Minibinder against a Bacteroidota DinB-like protein: substitutions along helix 1

The target was a DinB-like domain-containing protein from Bacteroidota, and the sequence used here may be one domain of a longer protein. DinB-like domains are generally compact bundles of helices.

Target sequence: MAKPDLSSIPDFYKNYVRNVQEEDLIPALINNGNLTIDLIKSIPEASGNYRYAAGKWSIKEVLAHMIDAERIFAYRALRFARNDKTALHGFEENDYAPESNAENRKLYKILDEYNNVRASTVDLFSSLSEEMLNRTGTANGNEMSVYAIGFVIAGHDAHHRKVLNERYLSS

The binder was a 64-residue minibinder, and the first reference was the starting design.

Starting binder sequence: DEDLEMMIVEVRIILRSLKYLILMTANGSGEDKEAYEIYEKAYRALQQMLEELERMLRMAERSQ

The predicted pose of the binder on its target:
Amino acid sequence: MAKPDLSSIPDFYKNYVRNVQEEDLIPALINNGNLTIDLIKSIPEASGNYRYAAGKWSIKEVLAHMIDAERIFAYRALRFARNDKTALHGFEENDYAPESNAENRKLYKILDEYNNVRASTVDLFSSLSEEMLNRTGTANGNEMSVYAIGFVIAGHDAHHRKVLNERYLSS
Amino acid sequence: DEDLEMMIVEVRIILRSLKYLILMTANGSGEDKEAYEIYEKAYRALQQMLEELERMLRMAERSQ
């Protein structure tokens, strides 16, 4: 199934989908996951709590956010795939990141969690029929297909890898 | 025991990579069948290694 047309994506998700180079969903999830694993492996443990400016997340908090967002997106995808039409709430990421306890975790533990969550995401999307992938639902006031959520997961990863490389690791 | 824990994480990452390769070759052409069998065999061997590493970690923790 081809990458969704941007006109069918809510505006604030469009940049995430635009970040995804792959045209097929499962390769998009796998390849972007591998790039994120490689990036995390490249980060020295001593850098984990670095913030590039006051009020900004640490590297570990950015990684925790990526994992949190993936779980929430996957949860939405699951419910929509089960034909559950309940409108789902959003979450406030700026409230979640400082509550993650990321500062007390070793990077290799965060990496282990990321790896497990992405494997679960790939399993979920791989289990779905084409008909299920086309189902839609509403979260945080935005209607999206299951299929589009998968590309948002991959593109959200790409977005945060760019932020890490440009703002945290560019020295 | 941090070294043992880090080794366990690395083996899990390799297992996930093999799982993806198995997934991508399971529905492939006949050419993919030989690759699938190699990846499947490697996956089983590393799964056994992971089980042994996890047992070693539990034994080290009981020694406390």

All structures and rankings on this page are computed: they express how good an interface is predicted to be, and no experiment stands behind them.

The modelled site lay mainly on two helical stretches of the target, roughly residues 30 to 41 and 108 to 123, with K106 in a neighbouring loop. It mixed greasy side chains (I30, I37, L111, V122) with charged ones (K41, K106, D112, D123), plus the aromatic ring of Y108 and the amides of N115 and N116. The starting design met this surface with helix 1 alone. Near the start of that helix, the binder's E2 paired with the target's K106, and E2, E5 and M6 gathered around Y108. In the middle, V9 and I13 covered L111, with I13 also reaching I37 and N115, while E10 paired with K41 and R12 with D112. Further along, R16 met N115, N116 and A119, K19 paired with D123, and Y20 lay against I30 and V122.

The first mutant carried E5R and L23S, both on helix 1 of the binder. In the reference, E5 hydrogen-bonded to the target's Y108 and rested against its ring, while L23 had no steady partner. The mutant ranked far lower, so the reference was unchanged. The model did not settle on a reliable placement, so there were no new contacts to read. Turning an acid into a base close to the target's K106 and K109 probably introduced repulsion, though the share of L23S in the result cannot be separated.

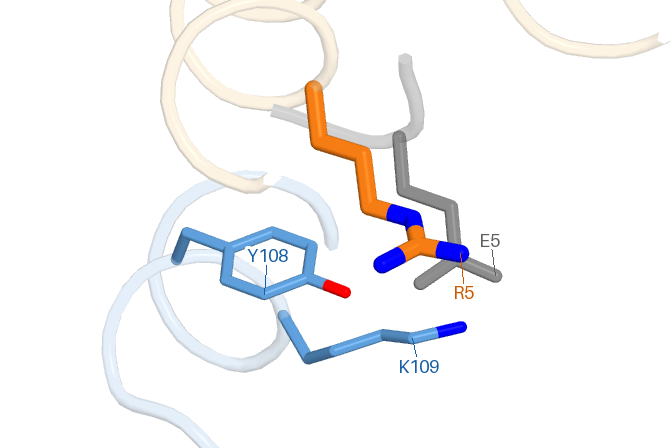
E5R in the binder with the target's Y108 and K109; the old side chain is gray, the new one orange and the target's residues blue. In every panel, a dashed line is a polar contact in that particular model; the description keeps to bonds found in a majority of the models.

The second mutant combined E10Y and R12Y. These two binder residues each held a salt bridge, E10 with the target's K41 and R12 with D112. Far lower was the ranking again, and the reference stayed. No dependable pose emerged here either. Tyrosine is neutral, so neither salt bridge could survive the exchange, which is the likeliest reason for the drop; the pair does not show which loss mattered more.

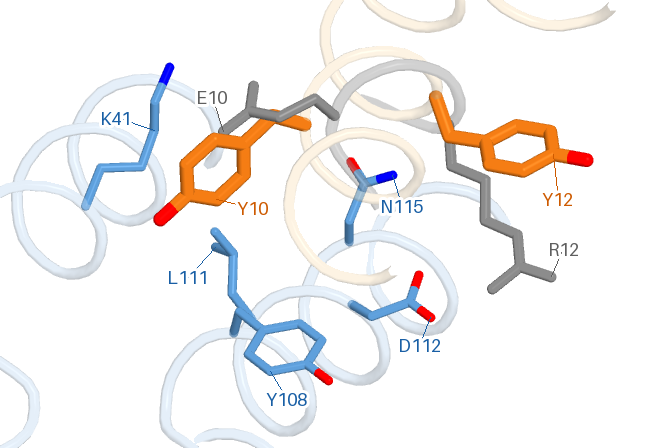
E10Y and R12Y in the binder, with the target's K41, Y108, L111, D112 and N115.

Two histidines came next, V9H and K19H. V9 had been lying against the target's L111 and D112, and K19 had formed a salt bridge with D123. This mutant also ranked far lower than the reference, which was kept. Its placement was too uncertain for contacts to be assigned. Histidine is more polar than valine and carries a weaker positive charge than lysine, so both exchanges plausibly hurt, but they were only seen together.

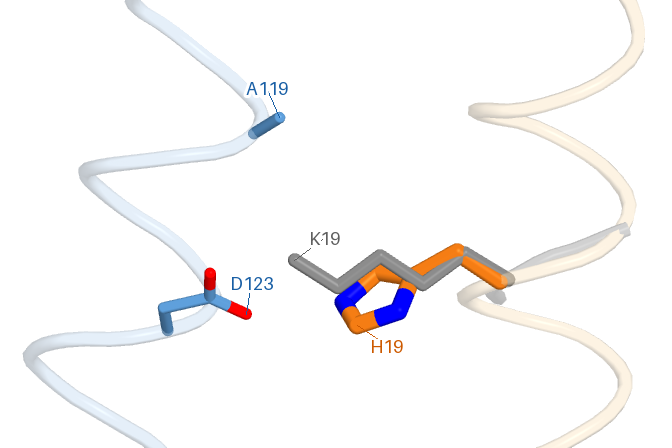
K19H, with the variant laid onto the earlier design's pose, beside the target's A119 and D123.

R12Q was a single substitution at the arginine that paired with the target's D112. The mutant ranked lower, and R12 stayed in the reference. Once more the model gave no trustworthy pose. Glutamine is polar but uncharged, so it could not replace the salt bridge with D112, and this probably accounts for the loss.

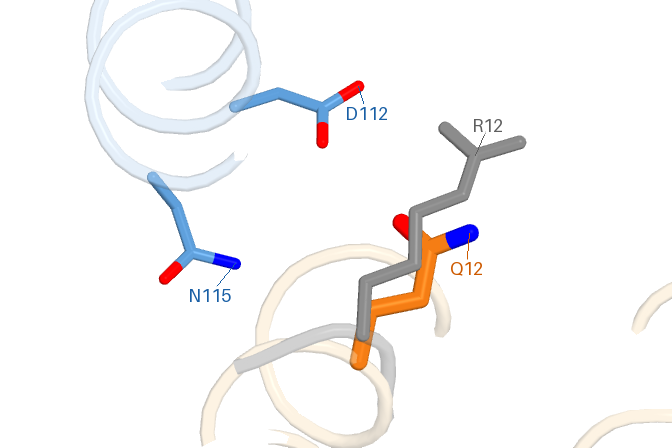
R12Q in the binder, with the target's D112 and N115.

M6R changed a methionine that sat against the ring of the target's Y108. The mutant ranked level with the reference, which was therefore not replaced. R6 still lay against Y108. Arginine has a long side chain, like methionine, and that may be enough to keep the ring covered.

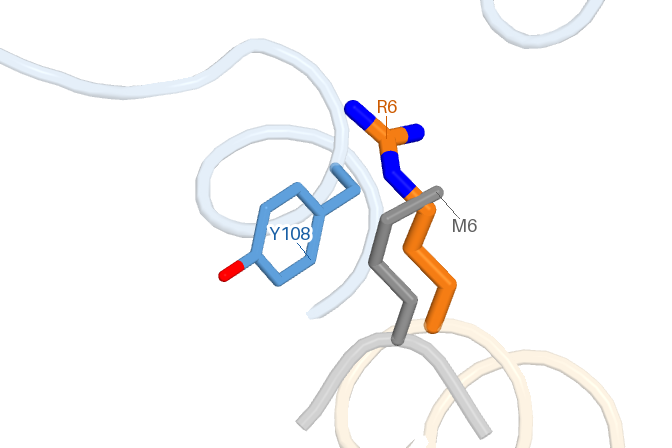
M6R in the binder, with the target's Y108.

V9R and Y20H were then made together. V9 touched the target's L111 and D112, and Y20 lay against I30 and V122. The ranking fell far below the reference, which remained in place. The model offered no reliable pose to interpret. A charged arginine in place of valine is a poor match for L111, and histidine is smaller and more polar than tyrosine beside I30 and V122; either could have contributed.

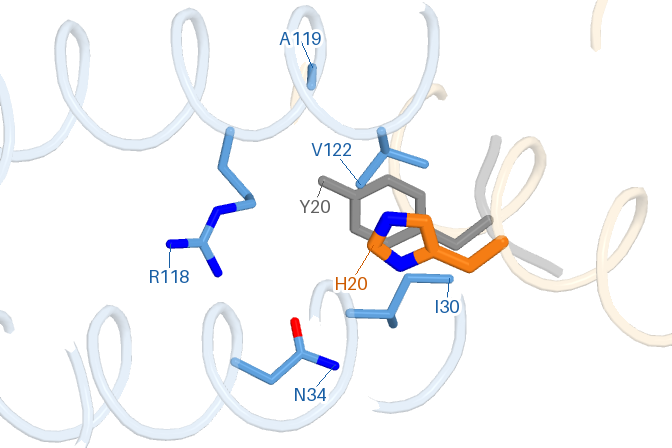
Y20H in the binder, with the target's I30, N34, R118, A119 and V122.

At position 6 again, M6L replaced the methionine resting on Y108 with leucine. The outcome was a tie with the reference, and methionine was kept. L6 stayed against Y108, as the old residue had. Both are greasy side chains of similar bulk, which fits the lack of change.

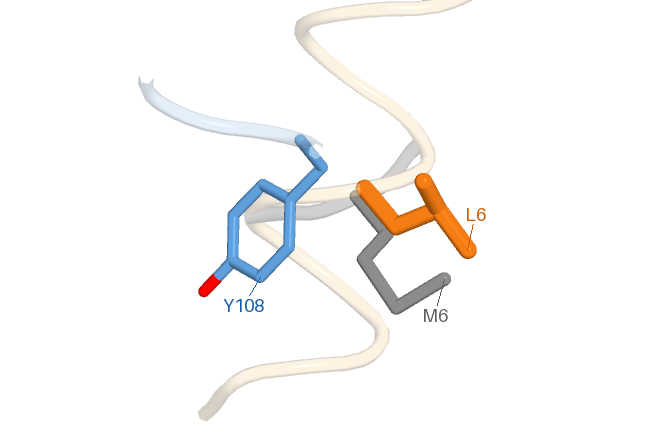
M6L in the binder, with the target's Y108.

R16N affected the middle of the interface, where R16 lay against the target's N115 and A119 and hydrogen-bonded to N116. This mutant ranked far higher and became the new reference, so N16 was carried forward. The side chain of N16 now hydrogen-bonded to the backbone of N115 and also to that residue's side chain. Elsewhere, the binder's Y20 gained contact with A119, and L23 came to rest against S126. The shorter asparagine probably let the helix sit better here while still offering a polar group to N115.

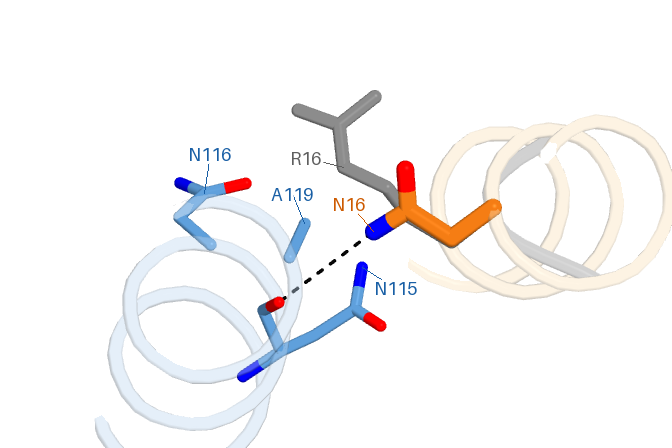
R16N in the binder, with the target's N115, N116 and A119.

Against this new reference, E10M removed the acid that paired with the target's K41. The mutant ranked lower, and E10 was kept. M10 made only slight contact with K41 and L111. V9 also lost its contact with L111, and N16 lost its hydrogen bond to the backbone of N115. Methionine has no charge to answer the lysine, which is the probable root of the loss.

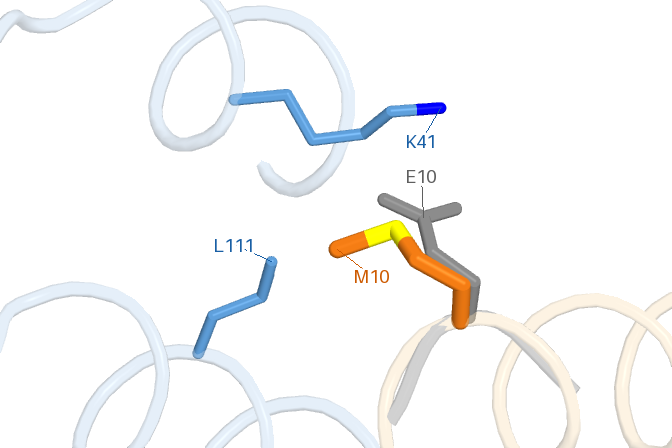
E10M in the binder, with the target's K41 and L111.

E5R returned, this time alone. In the current reference, E5 touched the ring of the target's Y108, hydrogen-bonded to that residue and formed a salt bridge with K109. The mutant ranked lower, leaving E5 in the reference. R5 kept its place against Y108, but the hydrogen bond and the salt bridge were gone. A positive side chain facing a lysine is the likely problem, and here no second substitution clouded the reading.

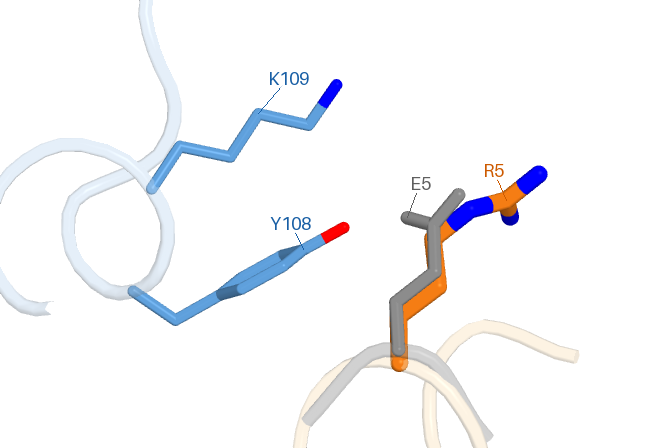
E5R in the binder, with the target's Y108 and K109.

L23I concerned the leucine that had come to rest against the target's S126. It ranked about level with the reference, which kept its leucine. I23 made light contact with I26, V122, D123 and S126. Leucine and isoleucine are close in size and equally greasy, so a near tie is unsurprising.

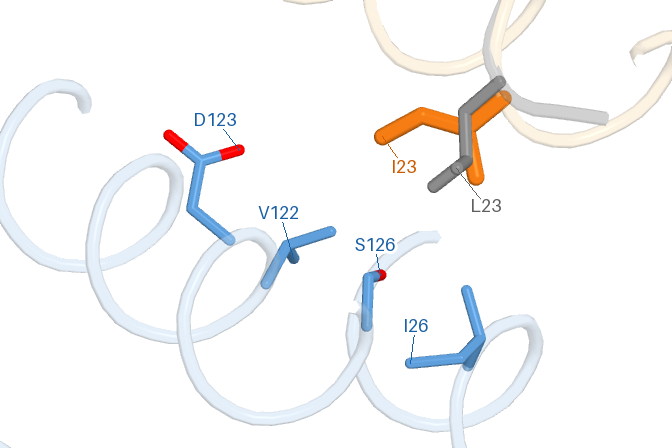
L23I in the binder, with the target's I26, V122, D123 and S126.

The next mutant paired Y20H with L23F. Y20 covered the target's I30, A119 and V122, while L23 lay against S126. Its ranking was far lower, and both original residues stayed. H20 still reached I30 and V122 but no longer A119, F23 found no steady partner, and N16 lost its hydrogen bond to the backbone of N115. Histidine's smaller side chain probably covered less of the greasy patch, although L23F may have been just as costly.

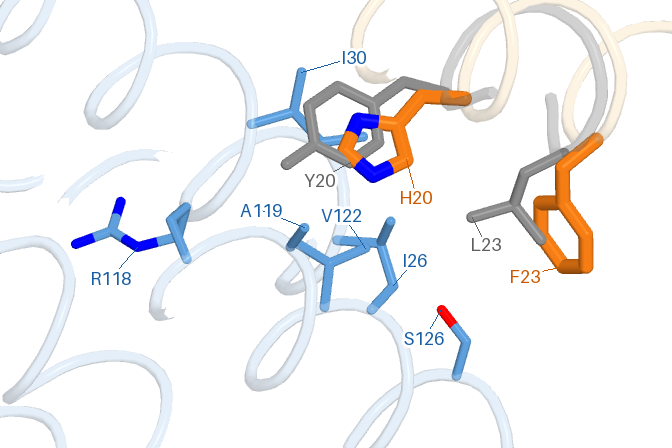
Y20H and L23F in the binder, with the target's I26, I30, R118, A119, V122 and S126.

S17R and M24L came as another pair. S17 had no steady contact with the target, whereas M24 lay against P27. The mutant ranked higher and became the reference, with R17 and L24 both carried forward. R17 formed a salt bridge with D38 and rested against N34, and L24 moved its contact to I30. The backbone of R12 also gained a hydrogen bond to N115. The new opposite-charge pair with D38 is a plausible source of the gain, but the two substitutions were not tested apart.

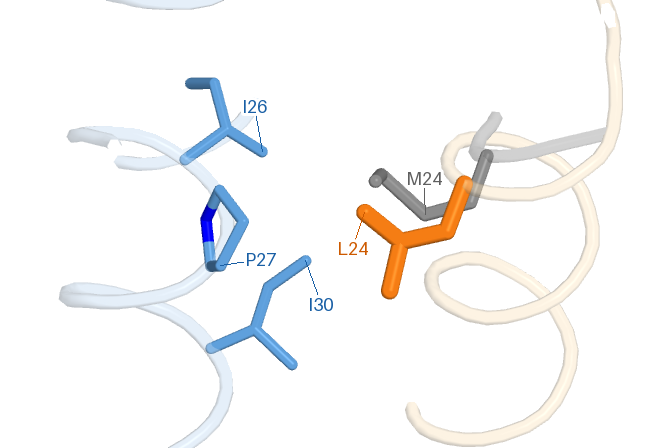
M24L in the binder, with the target's I26, P27 and I30.

L23R placed a charge where leucine had been resting against the target's S126. Compared with the updated reference, the mutant ranked lower, and leucine was retained. R23 formed a salt bridge with D123 and a hydrogen bond to S126, so on paper it had gained polar contacts. The contacts do not explain the lower ranking.

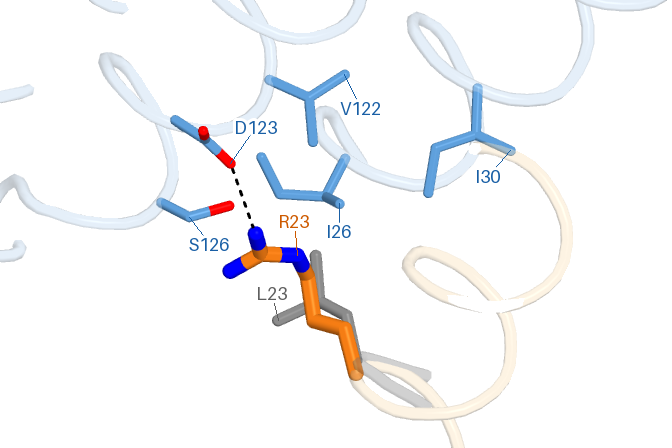
L23R in the binder, with the target's I26, I30, V122, D123 and S126.

M6R reappeared alongside A35R, a substitution on helix 2. M6 still lay against the target's Y108, and A35 had no steady target contact. The ranking was about the same, and the reference was not replaced. R6 again covered Y108, and R35 touched nothing steadily. The result agrees with the earlier tie for M6R and suggests that A35R added little.

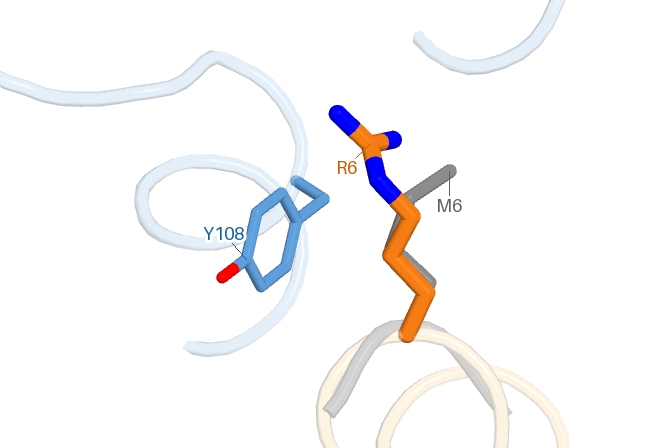
M6R in the binder, with the target's Y108.

V9I and L24F each put a larger greasy residue on helix 1. V9 had contacted the target's L111 and D112, and L24 had contacted I30. Together they ranked lower, so V9 and L24 stayed. I9 lay against Y108 and D112 but not L111, and F24 reached both P27 and I30. Three hydrogen bonds disappeared: from the backbone of R12 to N115, from N16 to the backbone of N115, and from Y20 to the backbone of A119. The added bulk may have disturbed the fit, but the pair does not reveal which residue was responsible.

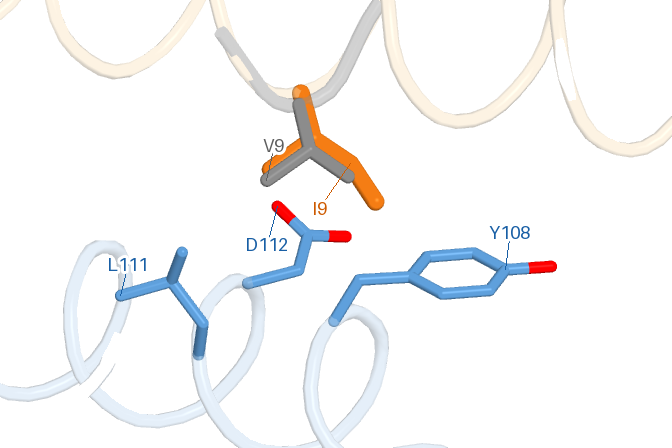
V9I in the binder, with the target's Y108, L111 and D112.

M49I was a substitution on helix 2, at a methionine with no steady contact with the target. The mutant ranked about level with the reference, and M49 was kept. I49 made no steady contact either, which fits a position away from the interface.

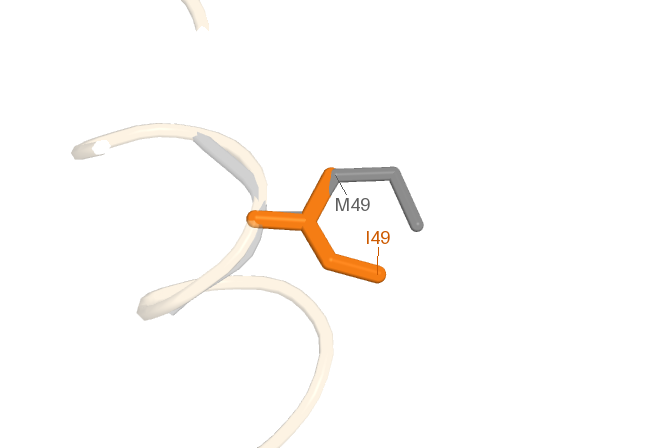
M49I in the binder, with no target residue close enough to be drawn.

The best design overall was therefore the reference carrying R16N, S17R and M24L. It ranked far higher than the starting design, and its interface was modelled with confidence.

Final binder sequence: DEDLEMMIVEVRIILNRLKYLILLTANGSGEDKEAYEIYEKAYRALQQMLEELERMLRMAERSQ

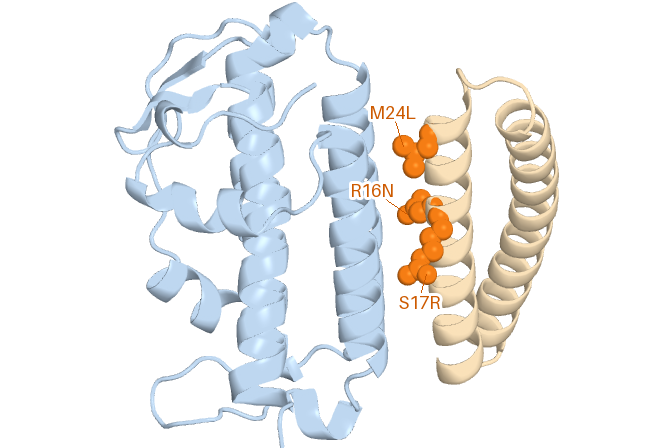
The whole final complex, with the target in pale blue, the binder in pale orange and the side chains that differ from the start as orange spheres.

What this target appears to want is one binder helix whose charges are matched to its own and whose greasy side chains fit between them. The predictions favor an acid at binder position 5, near the target's Y108 and K109, and another at position 10, facing K41; arginine at 5 and methionine at 10 each ranked lower on their own. They favor arginine at 12 opposite D112, since even neutral, polar glutamine ranked lower. E2 with K106 and K19 with D123 follow the same logic, but E2 was never varied and K19 was changed only together with V9.

Position 16 favored a short amide that could hydrogen-bond to N115, and the exchange from arginine to asparagine gave the clearest gain. Arginine at 17, pairing with D38, and leucine at 24, against I30, look favorable as a pair, with their separate merits unknown.

Among the greasy positions, 9 favored compact valine by L111: histidine, arginine and isoleucine all came in lower-ranking mutants, though always with a partner. Position 20 favored tyrosine against I30, A119 and V122; histidine did poorly there twice, again never alone. Position 23 accepted leucine or isoleucine, while arginine alone ranked lower, and serine and phenylalanine appeared only in mutants that ranked far lower with a second change. I13, which covers I37 and L111, was never tested. Position 6 was tolerant, with methionine, leucine and arginine all able to cover Y108.

The main things to avoid, then, are a positive charge at position 5 beside the target's lysines, the loss of charge at 10 or 12, and polar or charged replacements among the greasy contacts. New polar contacts are not a sure gain, as L23R showed, and the two helix 2 positions tested, 35 and 49, offered little leverage on the predicted interface.